Q: Which surface does this minibinder cover on its target, a nitroreductase family protein from Erysipelotrichaceae?

Target: MRVIECIEKRRSTRAYSSRVVEKEKLEQIVRCGVLAPTGRNTQALRFVVLQDDQEKALFLQYCMHVLKLDRSPYHGADAIIFVFADMEIASTPLQDAAAAVENMLLAATELELGSCWIHTASVQYFKTLQGKEHKRMWGLERYECLESCVIGYAAQDPLQKEKQENIVRFI

Starting binder: SSIKRIIEYSERMLELIKEEYKDDPEKIAKESAFSLNIYRKAKALESSGKGLRFSPDGELIIEN

Predicted structure:
Amino acid sequence: MRVIECIEKRRSTRAYSSRVVEKEKLEQIVRCGVLAPTGRNTQALRFVVLQDDQEKALFLQYCMHVLKLDRSPYHGADAIIFVFADMEIASTPLQDAAAAVENMLLAATELELGSCWIHTASVQYFKTLQGKEHKRMWGLERYECLESCVIGYAAQDPLQKEKQENIVRFI
Amino acid sequence: SSIKRIIEYSERMLELIKEEYKDDPEKIAKESAFSLNIYRKAKALESSGKGLRFSPDGELIIEN
């Protein structure tokens, strides 16, 4: 798929099938995230791919409980990719994480997978007592979760959103 | 295994809640209830040799 076509096709998928995403596809996707530019080439980002059914379920149970949610904020996707940063060495950590996530969304689109950017639930959870222990067990105690996305096979095609017009000026 | 990781995490949470609220036994009991339920179920299954899994909705299920 050409890059522009991929950008045009990318949509936020919020309904997923139970089909397992091939590990090779997840490796390609996360590689695209790793290759995103970082401020002053600090390379301060760390990535966690959560796909194992039992680890994912343990995470979801605590996340929903602590954040007082009655449904998963991850839309039932097969895989969750968290983006963490070393805030001591990162120059532009928020921008770095956003660039990494966008690369991964486009890579998922090329691989004919659905994806969705998940910001609020992931950032909030890892600030809690439970979330801090979770990332500590993942070896990321000193890192902060800045972004995440979900990857999976779409259960239905997302609706195309209307774009705001007249937002570009050529000078 | 998954059972051992569930036990490890829930047990650690019980310890951390106790430290966090050490002067408030009512709050410790309230905040611990969720992790205690998970811990007890996982420990019982470990001793029985039965399987434990989470459903797609995140509910803890005992496999007979």

A: It covers two largely helical stretches of the target, Q54 to H65 and Y125 to M137. The binder's first helix spans both, its second helix lies against target Q61, Y62 and H65, and its short strands reach target A57 and Q61. All the structures and binding effects here are computed predictions, not laboratory measurements.

Q: Each mutant is compared with its parent, the best binder so far. What do S35W and G58Q do to the starting design?

A: The mutant underperforms in silico. On the second helix, S35 hydrogen bonds to target Y62, whereas tryptophan simply rests against Y62 and Q130. Binder Q58 reaches target A57 and L60 but lacks glycine's backbone bond to Q61. The new contacts may not repay the lost hydrogen bonds.

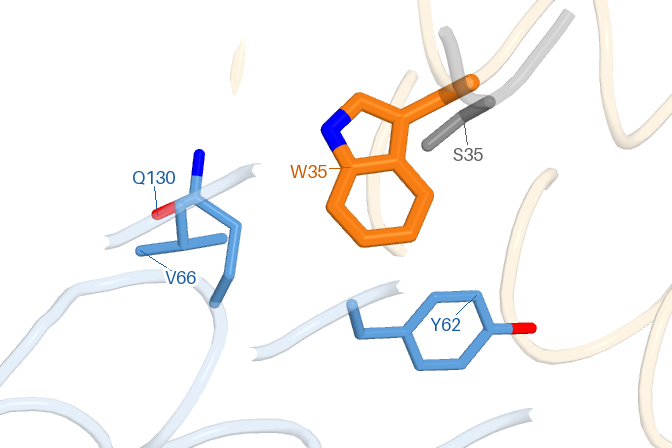
S35W, with the old side chain gray, the new one orange, and target Y62, V66 and Q130 blue. These views use one predicted model apiece and draw its polar contacts as dashes; only those that persist from model to model count as bonds in the text.

Q: What about E8D with F34Y?

A: This pair underperforms the parent. The shorter D8 no longer reaches target M137, and binder M13 loses target L129. Y34 keeps phenylalanine's neighbours and adds a hydrogen bond to target Q61, so an extra bond does not guarantee a better prediction.

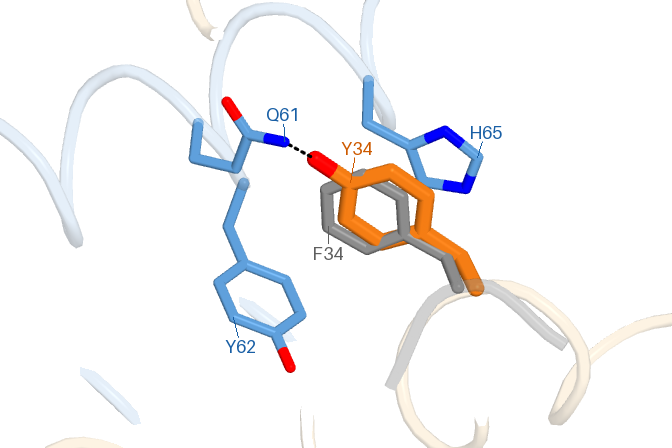
F34Y beside target Q61, Y62 and H65.

Q: And Y9W with I17W, on the first helix?

A: In silico, they underperform. W9 occupies much the same site as tyrosine but loses its hydrogen bonds to target Y125, H134 and the Q130 backbone. W17 adds contact with target Y62 and Q130. Extra aromatic surface seems a poor replacement for those polar links.

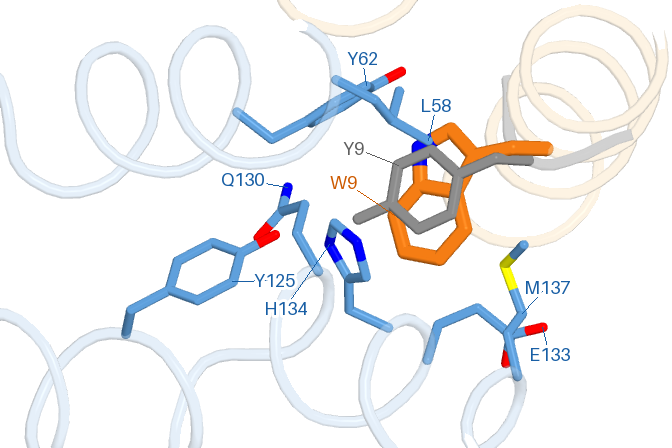
Y9W among target L58, Y62, Y125, Q130 and H134.

Q: How do F54V and E59L fare on the strands?

A: They outperform the parent in silico, and both are carried forward. F54 touches target A57 and Q61, while the smaller valine sits against D53, Q54 and A57. E59 only grazes target Q61, but leucine lies against target L60 and Q61. The binder's own L60 gains target A57 and Q61, although G58 loses its backbone bond. The strands may fit more closely, with neither substitution separately creditable.

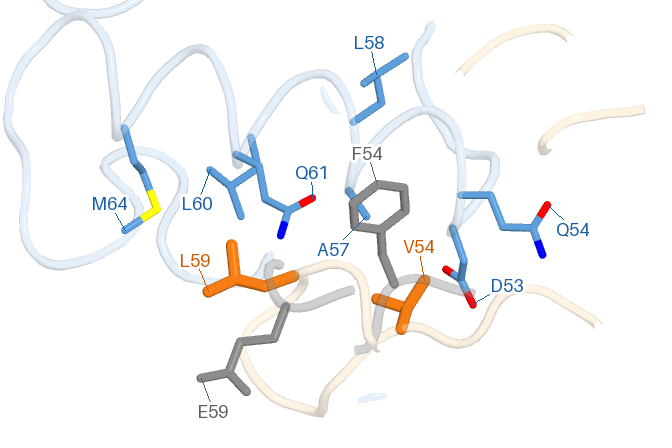
F54V and E59L with target D53, Q54, A57, L60 and Q61.

Q: What comes of K4E and S35A?

A: The mutant underperforms its new parent. Binder position 4 has no stable target contact either way. A35 still touches target Y62, but its side chain cannot hydrogen bond, and binder S10 takes up a bond to that tyrosine. The missing hydroxyl could matter, as could the charge reversal.

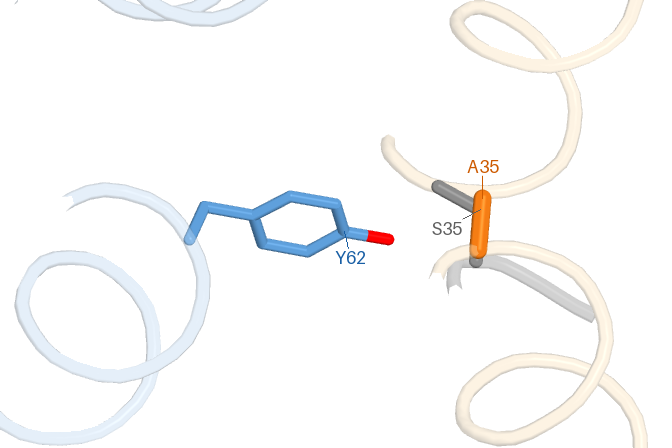
S35A next to target Y62.

Q: And I6V with G51N?

A: These outperform in silico and join the parent. V6, on the first helix, touches target L58 just as isoleucine does, and loop position 51 has no lasting target contact before or after. The contacts do not explain the gain.

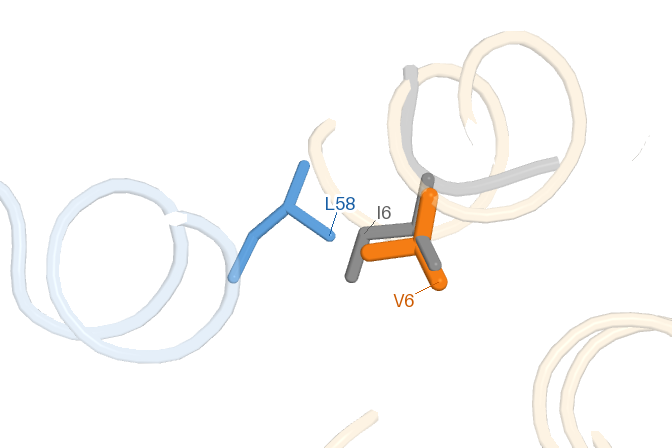
I6V next to target L58.

Q: What happens with S10F and F34L?

A: The mutant underperforms by a wide margin. F10 fills space against target L58 and Y62, where serine only skims Y62. L34 retains target H65 but gives up Q61 and Y62. Binder Y9 also loses its hydrogen bonds and its contact with target E133, suggesting that the new ring crowds its neighbour.

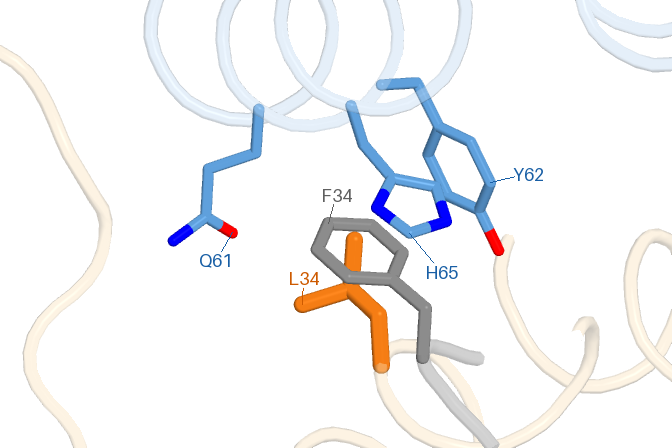
F34L with target Q61, Y62 and H65.

Q: How about S2V with L60V?

A: They fall far below the parent in silico. V2 still touches target Q54 but lacks serine's hydrogen bond to it. Binder position 60 loses target A57 and a backbone bond to Q61. Binder R5, V6 and Y9 also shed contacts, so the first helix may be shifting.

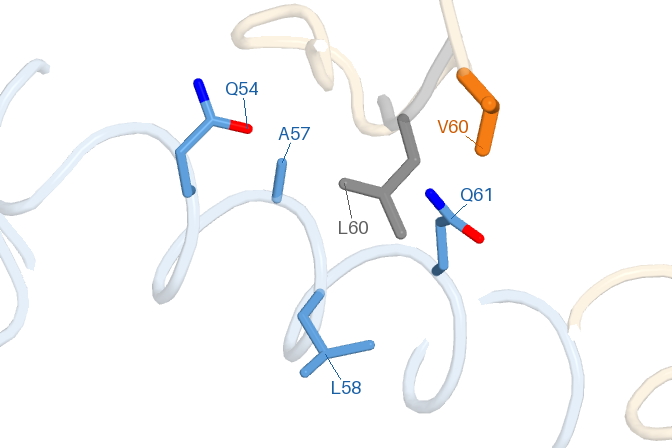
Binder L60V near target Q54, A57, L58 and Q61.

Q: What do I17V and L52V do?

A: This mutant outperforms in silico and becomes the parent. Binder position 17 still just brushes target L129. On the first strand, V52 keeps contact with target Q54 but drops its backbone bond there. Binder I3 now touches that glutamine and bonds to it through the backbone, while S2 switches its hydrogen bond to target D52. A better seated helix tip may outweigh the strand contacts lost by binder V54 and L59.

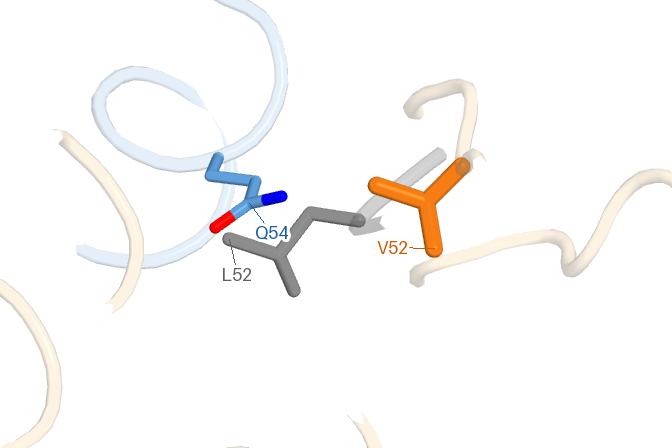
L52V beside target Q54, with the old binder laid onto the new pose.

Q: And S35D with L60F?

A: The pair underperforms heavily. D35 keeps the hydrogen bond to target Y62 and adds one to Q130, while binder F60 trades target A57 for Q61. At the helix tip, S2 loses target D52 and I3 loses target Q54. That loss, or the cost of burying a charge, could be responsible.

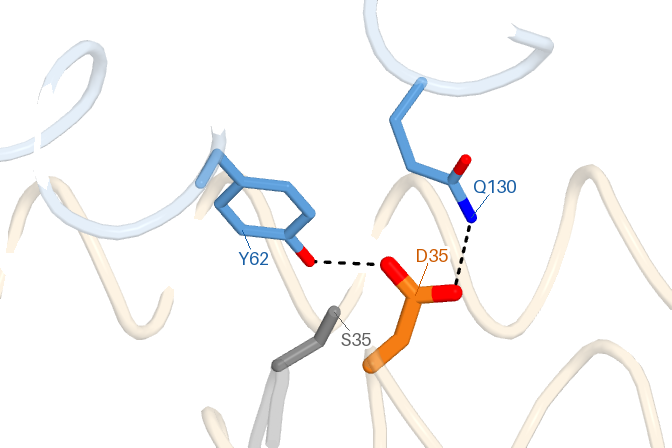
S35D with target Y62 and Q130.

Q: What is predicted for Y9F with R53K?

A: It underperforms. F9 preserves the ring's contacts, but without a hydroxyl it cannot bond to target Y125 or the Q130 backbone. K53 forms a salt bridge with target D53, which arginine hardly reaches, yet this apparently fails to compensate.

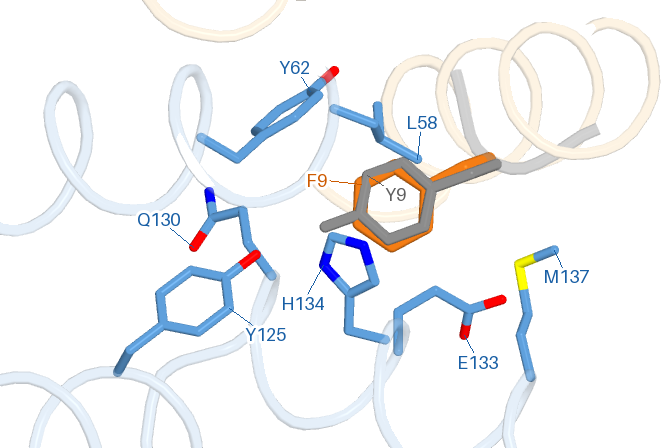
Y9F among target Y62, Y125, Q130, H134 and M137.

Q: How do S55R and D57E compare?

A: They underperform the parent. In the loop between the strands, D57 touches target M64 and R71 and bonds to the S72 backbone. Glutamate has the same charge but only grazes M64, which suggests that length matters. R55 loses serine's faint contact with target L60, and binder G58 loses its backbone bond to target Q61, present again in this parent.

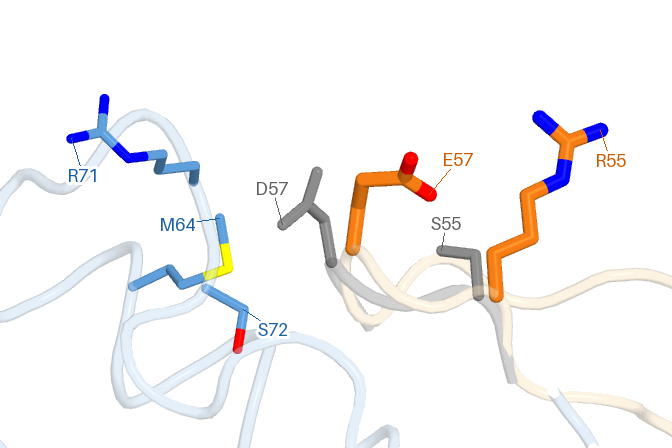
D57E and S55R with target M64, R71 and S72.

Q: What about Y21D and E31F?

A: In silico, this mutant greatly underperforms. D21 loses tyrosine's contact with target L129, a nonpolar side chain unlikely to suit a short acid. On the second helix, F31 touches target Y62, H65 and Q130 but forfeits glutamate's hydrogen bond to H65. Either substitution could be costly.

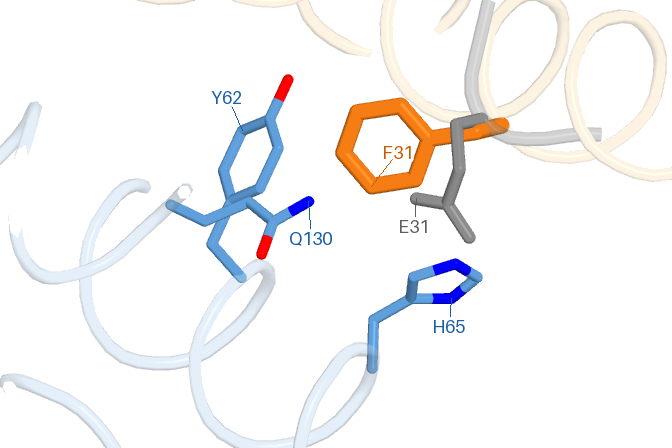
E31F beside target Y62, H65 and Q130.

Q: And Y9F paired with V54F?

A: It underperforms by a lot. F9 again lacks the hydroxyl's bonds and here loses target E133 too. F54 contacts target A57 and Q61 in place of valine's D53, K56 and A57, and the helix tip loses its bonds to target D52 and Q54. The drop exceeds that of the other Y9F mutant, hinting that bulk at 54 hurts, though that mutant also carries R53K.

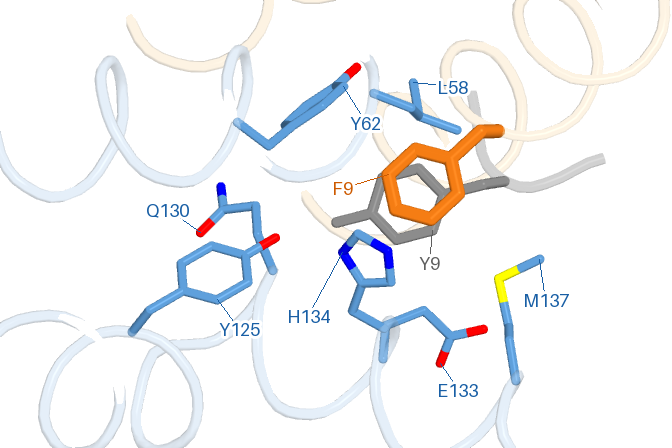
Y9F with target L58, Y125, Q130, E133 and H134.

Q: What follows from R12F and R53N?

A: The mutant strongly underperforms. F12 lies against target E133 and M137 and removes a positive charge near target R136, but sacrifices arginine's salt bridge to E133. N53 loses a marginal contact with target D53, and the helix tip's bonds to D52 and Q54 disappear. The salt bridge may be worth the nearby repulsion.

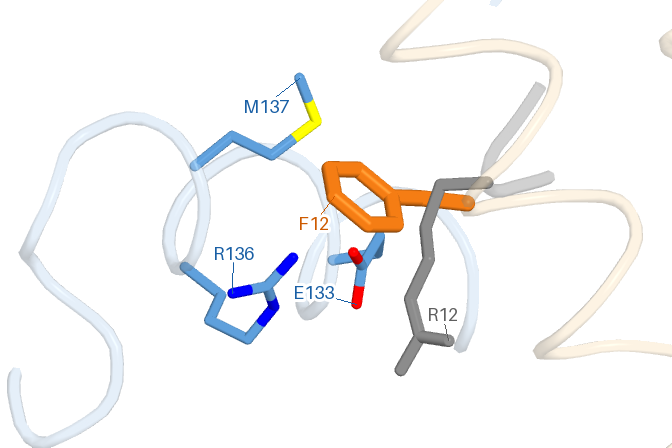
R12F beside target E133, R136 and M137.

Q: How does S2G with D57A do?

A: It ranks far below the parent in silico. G2 makes a backbone bond to target Q54 but lacks serine's bond to D52. A57 scarcely reaches target M64 and loses R71 and S72, while binder P56 and G58 lose target G76 and Q61. Short polar side chains seem to secure both the helix tip and the loop.

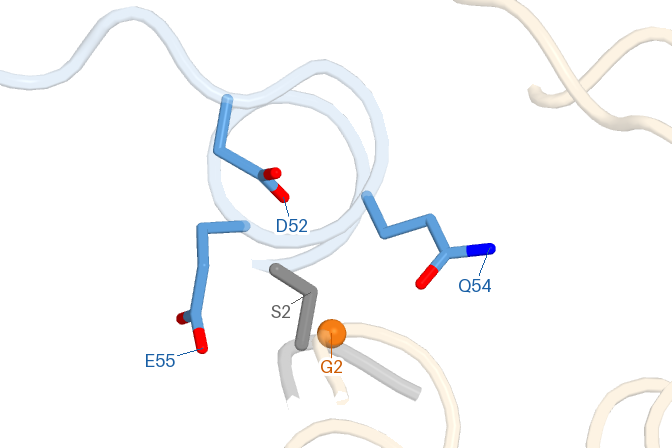
S2G near target D52, Q54 and E55.

Q: And E8M with L16Y?

A: These underperform. M8 touches target M137 as glutamate does, and Y16 keeps leucine's contacts with target L129 and E133 while adding a hydrogen bond to E133. The contacts offer no clear reason for the decline.

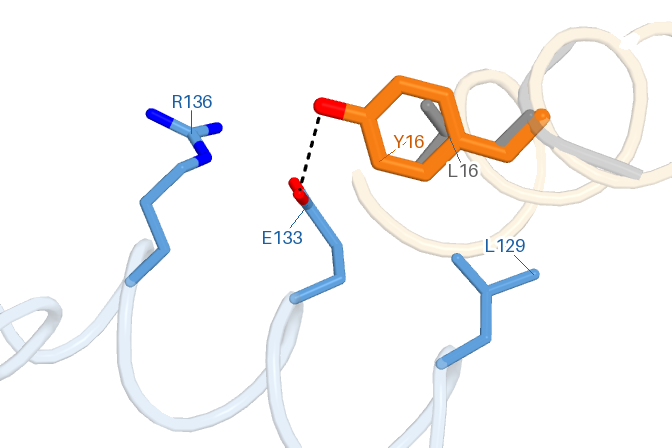
L16Y with target L129, E133 and R136.

Q: What about Y21Q and V54W?

A: The mutant underperforms by a large margin. Q21 loses target L129, and W54 retains target A57 but not D53 or K56. Binder D57 also loses target M64 and S72, so the large ring may be displacing the adjoining loop.

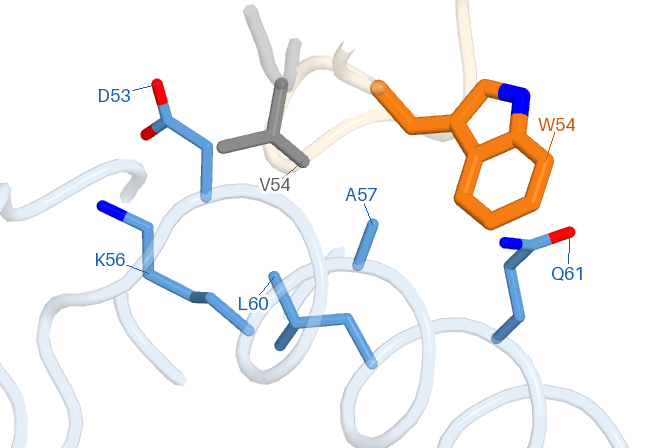
V54W near target D53, K56, A57, L60 and Q61.

Q: Which design is best overall?

A: The one carrying I6V, I17V, G51N, L52V, V54 from F54V, and E59L. It far outperforms the start in silico, and its interface is predicted with confidence.

Final binder: SSIKRVIEYSERMLELVKEEYKDDPEKIAKESAFSLNIYRKAKALESSGKNVRVSPDGLLIIEN

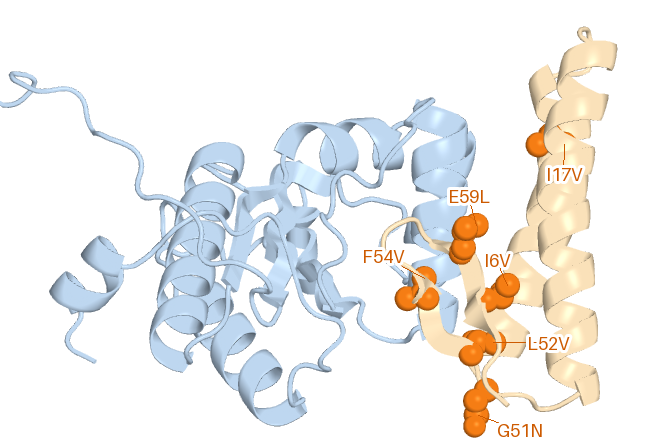
The final complex, with the target pale blue, the binder pale orange, and side chains that differ from the start as orange spheres.

Q: So what does this target want from a binder?

A: Substitutions come in pairs here, so preferences at single positions are inferences. On the first helix, the predictions favor Y9, with its ring among target L58, Y62, H134 and M137 and its hydroxyl bonding to Y125 and the Q130 backbone. Around it, they favor R12 opposite target E133, and nonpolar surface from M13, L16 and Y21 over target L129. At the tip, S2 and the I3 backbone bond to target D52 and Q54.

On the second helix, they favor E31 bonding to target H65, the F34 ring across target Q61, Y62 and H65, and a small, neutral hydroxyl at 35 for target Y62. Along the strands, they favor compact valines at 52 and 54 and leucines at 59 and 60, with a short aspartate at loop position 57 reaching the target's S72 backbone.

The predictions disfavor mutants that put aromatic bulk at binder positions 10, 35, 54 or 60, or that remove the polar links at 2, 9, 12, 31 and 57. Added contacts often fail to help when existing hydrogen bonds are lost along the way.